A binder at this site on the DUF3168 domain-containing protein from Bacillales faces a mixed chemical problem. A strand offers backbone hydrogen bonds, a neighbouring helix presents hydrophobic side chains, and acidic and basic groups lie around both. The binder has to cover the greasy surface without stranding those charges.

Target sequence: MRTALFELQKALFQRLSNDAALSSKVGNRIYDAVPENTPFPYLSIGEPTMRVFDTKSSFGENIVLSIHCWSAYQGKKEAFEILNLILESLSGPPLQIGGGFKLQDFRREQMNVIIDIDGKTKHGILELRFYINN

Starting minibinder, 79 residues: QRRFSDGRYSLSFSRYYYYDDRYEEEFEELYREARRLKDRLRRAFGDDYDFELEFRIYRTRGGIVEIVVSITFRRRRRQ

Computed backbone of the complex, before any changes:
């Protein structure tokens, strides 16, 4: 039995990269490893936490992923707008994951924007929980 | 905390990988290893225990990934 983790990450990246409204804000700047001197705004996909469960009749995975938005706009508006665009993108057609896995649902666990200690950088955090059956 | 149990036990260990083109294959091997270990523990401890398997993934500088695997098992009191 294989994990759905990598197919989920791939599908998520493709959905967000192909979203026109989101691209109008961040362009193609969606990373798992952020290059040096990446201009704002950009997104990074954080490291997951995964729980595995099985029952007599089913097997599933519960995967938490965070998406981070980095913005230099004065105030929190741009970061919140971008986080909402991510939610809208994921709330459209059901996310198609490969490898024979079935995404049953996802939920927002946390949505917040923090101003970094430099007073200029806004760090948006969207934490999502994905429920996947095999 | 324990509302069902006479005891709660946890086993955890770390594996370290380069974040390279073999990472997904190595993660899949670890995933299978961890599931086999959980199954062996379930057989050894019997049906009186509930099991939870968790993976926490930490990427460090220098392209190294630490994966912490945790197996938690709790004895049920409802028999």
């Amino acid at each position: 039995m294989r994990t759905a983790l990598f197919e989920l990450q791939k599908a998520l990246f493709q959905r967000l990269s192909n979203d026109a409204a989101l691209s109008s804000k961040v362009g193609n700047r969606i990373y798992d490893a952020v290059p040096e001197n990446t201009p704002f705004p950009y997104l990074s996909i954080g490291e997951p936490t995964m729980r595995v469960f099985d029952t007599k009749s089913s097997f599933g995975e519960n995967i938490v992923l965070s998406i981070h938005c980095w913005s230099a706009y004065q105030g929190k508006k741009e970061a919140f707008e971008i986080l909402n665009l991510i939610l809208e993108s994921l709330s459209g057609p059901p996310l198609q994951i490969g490898g024979g896995f079935k995404l049953q649902d996802f939920r927002r666990e946390q949505m917040n924007v923090i101003i970094d200690i430099d007073g200029k950088t806004k760090h948006g955090i969207l934490e999502l929980r994905f429920y996947i059956n095999n | 905390q324990r509302r069902f149990s006479d005891g709660r036990y946890s086993l955890s260990f770390s594996r370290y990988y380069y974040y390279d083109d073999r990472y997904e294959e190595e993660f899949e091997e670890l995933y299978r290893e961890a599931r086999r270990l959980k199954d062996r523990l379930r057989r050894a401890f019997g049906d009186d225990y509930d099991f939870e398997l968790e993976f926490r993934i930490y990427r460090t500088r220098g392209g190294i990934v630490e994966i912490v695997v945790s197996i938690t098992f709790r004895r049920r009191r409802r028999q």

All structures and binding outcomes here are computed predictions, not measurements.

At the start, the binder's third strand pairs with the target strand at M50 and V52, while the binder's helix lies across the target's N-terminal region, including L5 and F6.

Trial 1 makes R35M in the binder helix, where the arginine rests against target M1 and F59. The mutation is predicted to be beneficial and is carried forward. Methionine keeps both partners and plausibly suits these nonpolar groups better than a charged residue does. Nearby, binder K38 and R42 gain contacts with target D54, although binder Y31 loses its hydrogen bond to target E61.

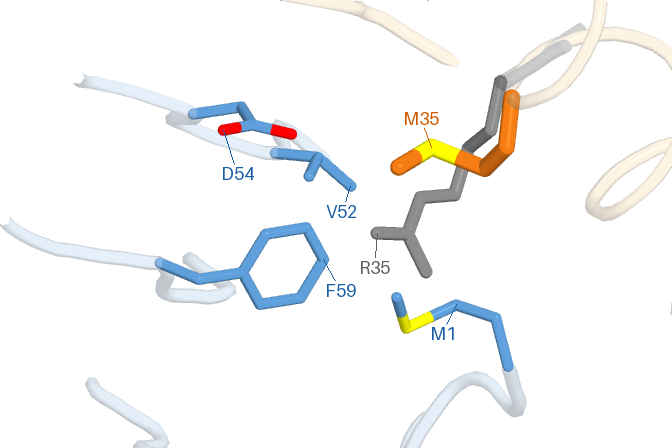
R35M, with the old side chain in gray, the new one in orange, and target M1, V52, D54 and F59 in blue. In every panel, a dashed line is a polar contact in that particular model; the description keeps to bonds found in a majority of the models.

Trial 2 introduces R74Q in the fourth strand, at a position with no lasting target contact. The prediction is neutral, and arginine stays. Glutamine makes no stable contact either, which probably explains the indifference.

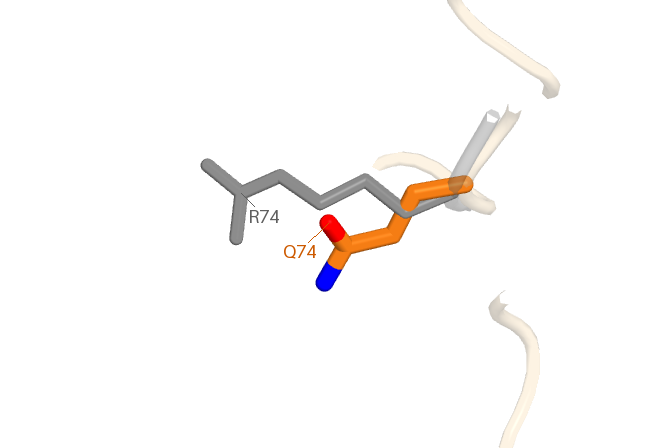
R74Q, with no target residue near enough to draw.

Trial 3 combines E24H and F55I. Binder E24 lies against target F6, while binder F55 meets target M50 through both packing and a backbone hydrogen bond. The pair is predicted to be deleterious and is dropped. Both replacements keep those contacts, but binder D39 now sits near the like charge of target D54. Repulsion or a poorer fit could contribute, and neither mutation can be blamed alone.

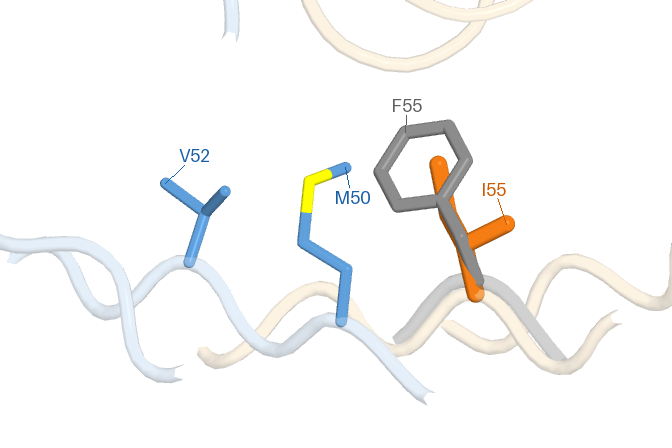
F55I beside target M50 and V52.

Trial 4 tests R56K in the third strand, where the arginine is close to the positive charge of target R51. Predicted binding is essentially unchanged, so the mutation is not kept. Lysine only grazes target T49. The close approach of like charges disappears, suggesting that it costs little.

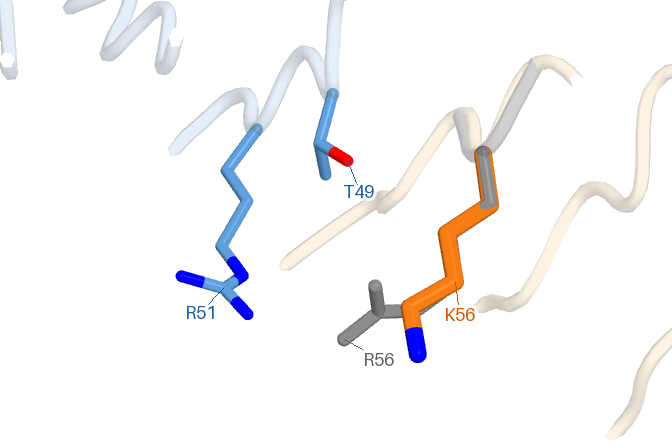
R56K near target T49 and R51.

Trial 5 makes F51H and F55W along the same strand. Binder F51 pairs its backbone with target D54, and binder F55 pairs with and leans on target M50. Together they are predicted to be deleterious, and both phenylalanines stay. Tryptophan keeps its partner and also reaches target V52, but histidine loses the backbone bond. Contacts of binder K38 and R42 with target D54, and binder D50 with target T55, also lapse. This end of the interface may loosen, though the two mutations are not separated.

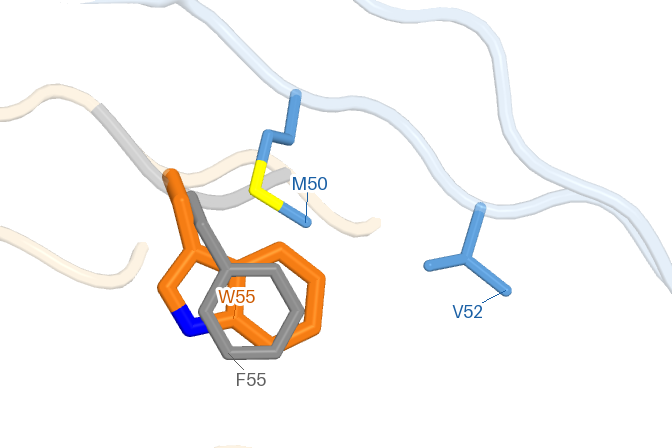
F55W against target M50 and V52.

Trial 6 changes only the helix glutamate that touches target F6, with E24F. The predicted effect is deleterious, and the mutation is discarded. The new ring still meets target F6, so the contacts offer no explanation. Placing one aromatic beside another evidently need not help.

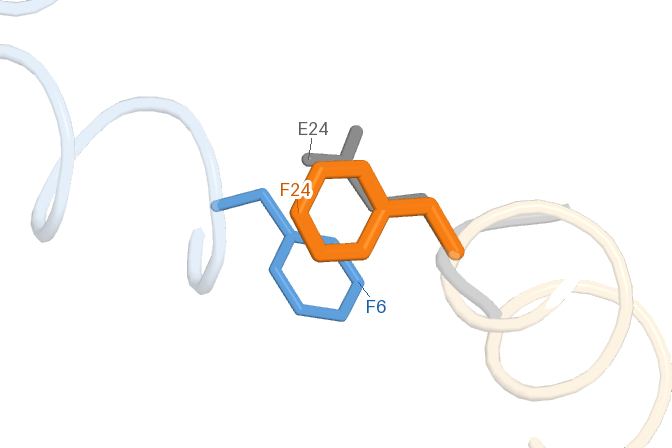
E24F next to target F6.

Trial 7 tries F51I at the residue whose backbone bonds to target D54. It comes out neutral in the prediction and is not adopted. Isoleucine loses that bond and only brushes target V52 and F53, while binder Y31 regains target E61 and binder M35 reaches target V52. These gains may compensate. The neighbouring contacts lost in trial 5 vanish here too, so their loss alone is unlikely to explain that earlier result.

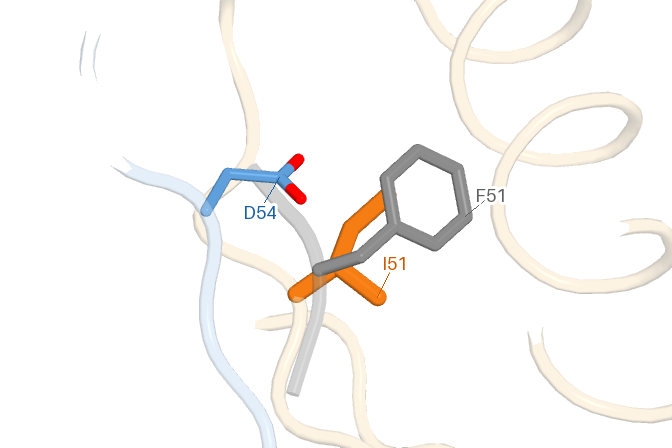
F51I alongside target D54.

Trial 8 brings together Y19K, E52L, I57L and Y58R. Binder Y19, in a loop, hydrogen-bonds to target D32, and binder E52 forms a salt bridge with target R51 and touches target F53. Binder I57 rests on target E47 and P48, while binder Y58 has no stable partner. The set is predicted to be beneficial and joins R35M in the best design so far.

Binder K19 now forms salt bridges with target D32 and E47, and binder R59 bridges to D32 as well. Binder L52 lies on target R51 and F53, binder L57 gains a backbone bond to target P48, and binder R58 skims target E47. Better charge matching and longer strand pairing are both plausible causes, but no single mutation can take the credit.

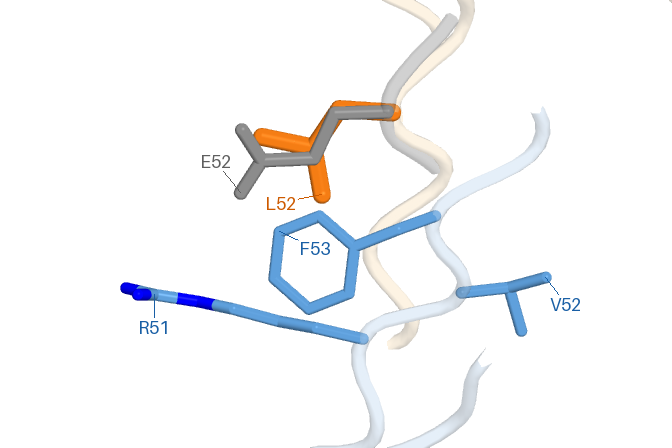
E52L with target R51, V52 and F53.

Trial 9 places V65D in the fourth strand, where valine makes only glancing contact with target E47. A deleterious effect is predicted, and valine is retained. Aspartate meets target F6, while binder E24 loses that ring and binder K19 loses its salt bridges, despite new contacts from binder R56 and L57. A carboxylate probably fits poorly between an aromatic ring and an acidic patch.

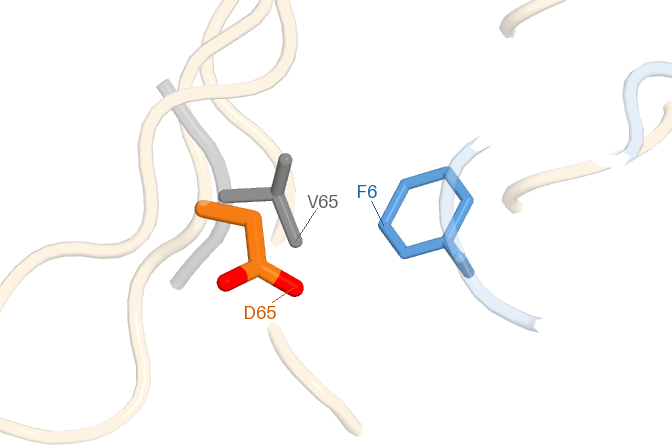
V65D near target F6, with the old binder laid onto the new pose.

Trial 10 pairs Y31R with R76I. Binder Y31 spreads over target M1, R2, T3 and M50, whereas binder R76, in a loop, lightly touches target T55 and K56. The combination is predicted to be deleterious and is set aside. The new arginine keeps target M50 and bonds to the backbone of target M1 but gives up the other packing, and isoleucine has no lasting contact. Losing the broad ring is a reasonable explanation, though it is not tested alone.

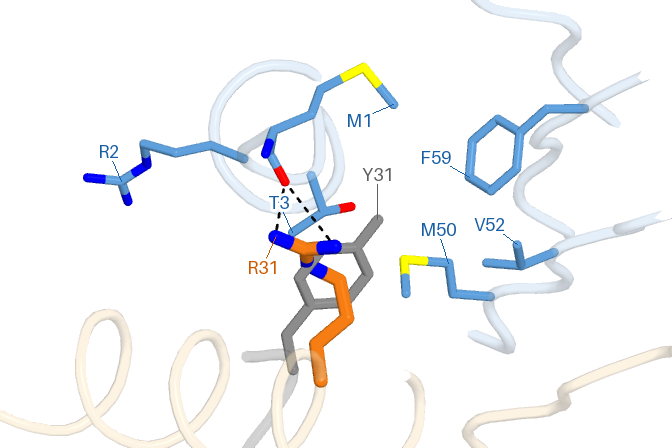
Y31R among target M1, R2, T3, M50, V52 and F59.

Trial 11 pairs E24Q, at the contact with target F6, with R76E, on the fringe of target T55 and K56. This pair is predicted to be beneficial, and both mutations enter the best design so far. Glutamine still lies against target F6, and glutamate just reaches target K56. Removing a charge beside the ring or placing an acid near the lysine could help, but the nearly unchanged contacts do not settle the matter.

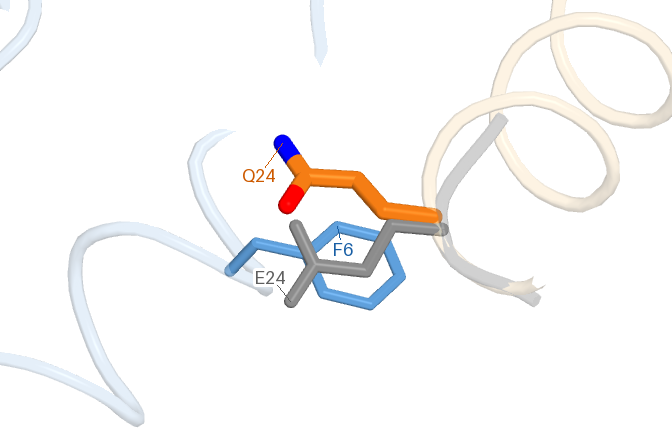
E24Q beside target F6.

Trial 12 makes L57N, where leucine both touches target P48 and bonds to its backbone. The change is predicted to be neutral, and leucine remains. Asparagine preserves both interactions, although binder Y31 slips off target V52. The backbone seems to matter more here than a hydrophobic side chain.

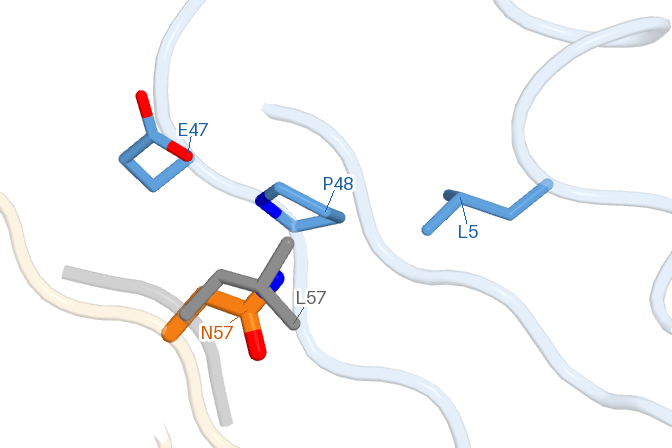
L57N with target L5, E47 and P48.

Trial 13 tests R59N, replacing an arginine that forms salt bridges with target D32 and E47. It is predicted to be strongly deleterious and is rejected. Asparagine hydrogen-bonds to target Q9 and D32, but the binder shifts on the target. Binder K19 leaves the acids for target F6, and binder Q24 moves from that ring to target R2 and T3. The long, positive arginine appears to anchor the pose in a way that a short amide cannot.

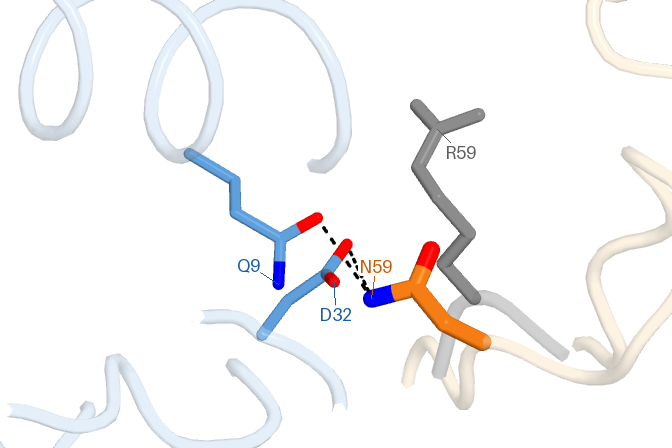
R59N near target Q9 and D32, with the old binder laid onto the new pose.

Trial 14 combines R42H, E54I, R58V and R59H. Binder R42 holds target D54 by a salt bridge and a bond to its backbone, and binder E54 touches target T49 and pairs with the charge of target R51. Binder R58 grazes target E47, while binder R59 bridges target D32 and E47. The prediction is strongly deleterious, and none is kept.

Binder H42 and V58 have no stable partners, H59 scarcely reaches target E47, and I54 retains only packing against target R51. The backbone bond from binder F51 to target D54 also goes. Stripping salt bridges from the whole length of the interface is the likely cause, with each mutation's share unknown.

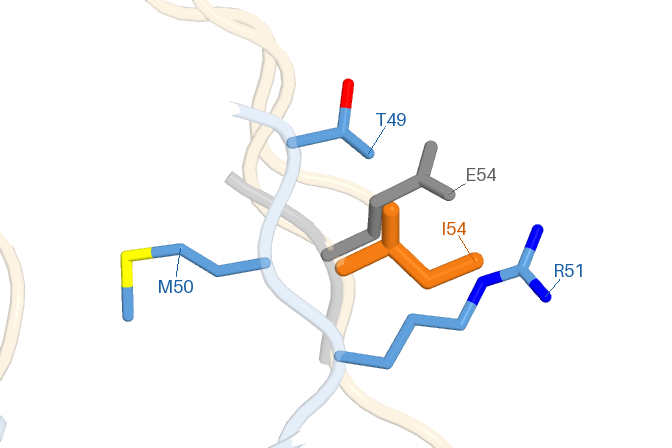
E54I across from target T49, M50 and R51.

Trial 15 introduces K38I and L53Q. Binder K38 lies against target D54 in a salt bridge, and binder L53 pairs its backbone with target V52. A large deleterious effect is predicted, so the best design so far stands. Isoleucine hardly meets target D54, and binder R42 loses its bond to that residue's backbone. Glutamine keeps the strand pairing and presses against target V52. The lost charge pair, an amide beside a nonpolar group, or both could be responsible.

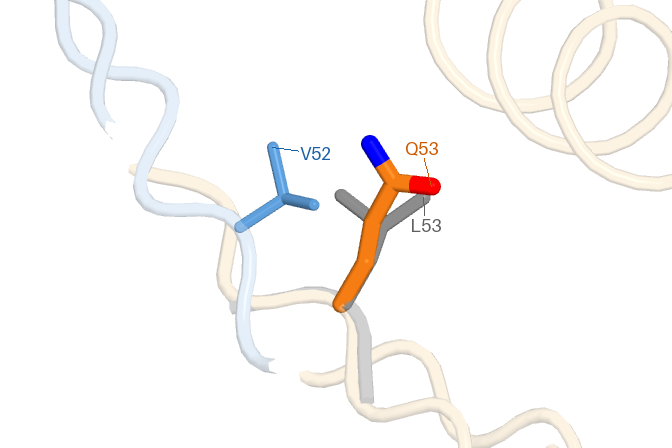
L53Q against target V52.

Trial 16 makes Y31W and R42H in the helix. The tyrosine covers target M1, R2, T3, M50 and V52, and the arginine grips target D54. The two are predicted to be deleterious and are not carried forward. Tryptophan keeps most of the packing, adds target E61 and bonds to the backbone of target M1, whereas histidine again has no lasting contact. That points toward the missing arginine, though a cost from the larger ring cannot be excluded.

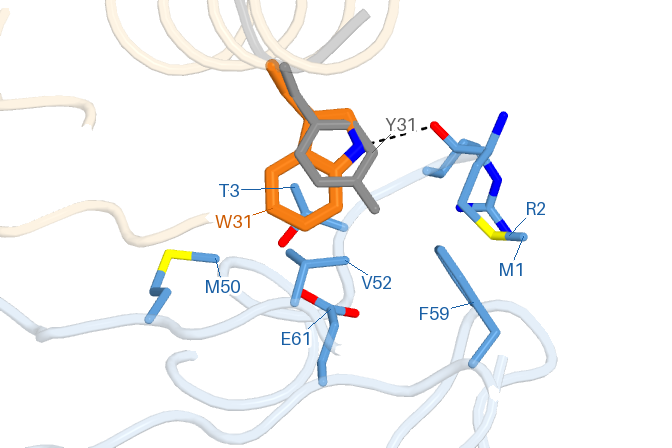
Y31W among target M1, R2, T3, M50, V52, F59 and E61.

Trial 17 combines F27L, D47P, L52I and R58F. Binder F27 sits on target L5, F6 and M50, and binder L52 on target R51 and F53. Binder D47 and R58 lightly touch target K56 and E47, respectively. Overall the set is predicted to be neutral, and it is not adopted. Binder L27 keeps only target F6, while the other replacements keep their partners. New polar contacts from binder D48 and D50 to target K56, and from binder R59 to the backbone of target D32, may offset the reduced packing.

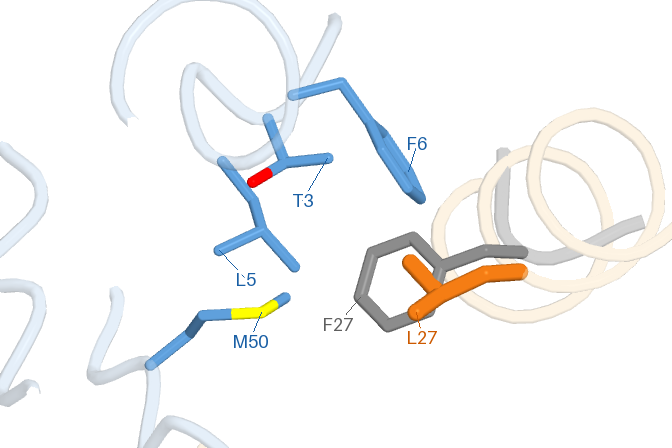
F27L with target T3, L5, F6 and M50.

The best design overall comes from trial 11 and carries Y19K, E24Q, R35M, E52L, I57L, Y58R and R76E. It is predicted to bind far better than the starting design, with a confidently modelled interface.

Final sequence: QRRFSDGRYSLSFSRYYYKDDRYQEEFEELYREAMRLKDRLRRAFGDDYDFLLEFRLRRTRGGIVEIVVSITFRRERRQ

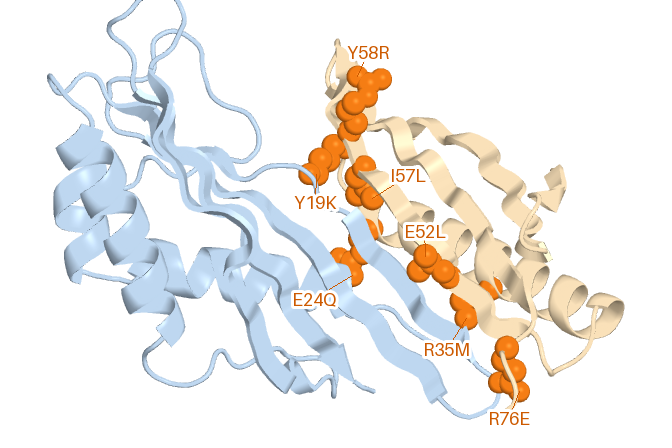
The final complex, with the target in pale blue, the binder in pale orange and side chains that differ from the start as orange spheres.

The predictions favor a binder that pairs with the target strand and has positive charge at both ends of that pairing. Binder positions 51, 53, 55 and 57 supply backbone bonds to target D54, V52, M50 and P48. At one end, binder K19 and R59 meet target D32 and E47, with the clearest evidence supporting the arginine. At the other, binder K38 and R42 hold target D54, though they are only tested alongside other mutations.

Between these ends, the favored side chains are largely hydrophobic. Binder Y23, F27, Y31 and F55 cover the patch around target F6 and M50, binder L52 lies on target R51 and F53, and methionine is preferred to arginine at binder position 35, beside target F59. The favored design also keeps binder E54 opposite target R51 and has glutamine at position 24. The predictions argue against phenylalanine at binder position 24, aspartate at 65, and replacing the basic residues that bridge to the target's acids with shorter, uncharged ones.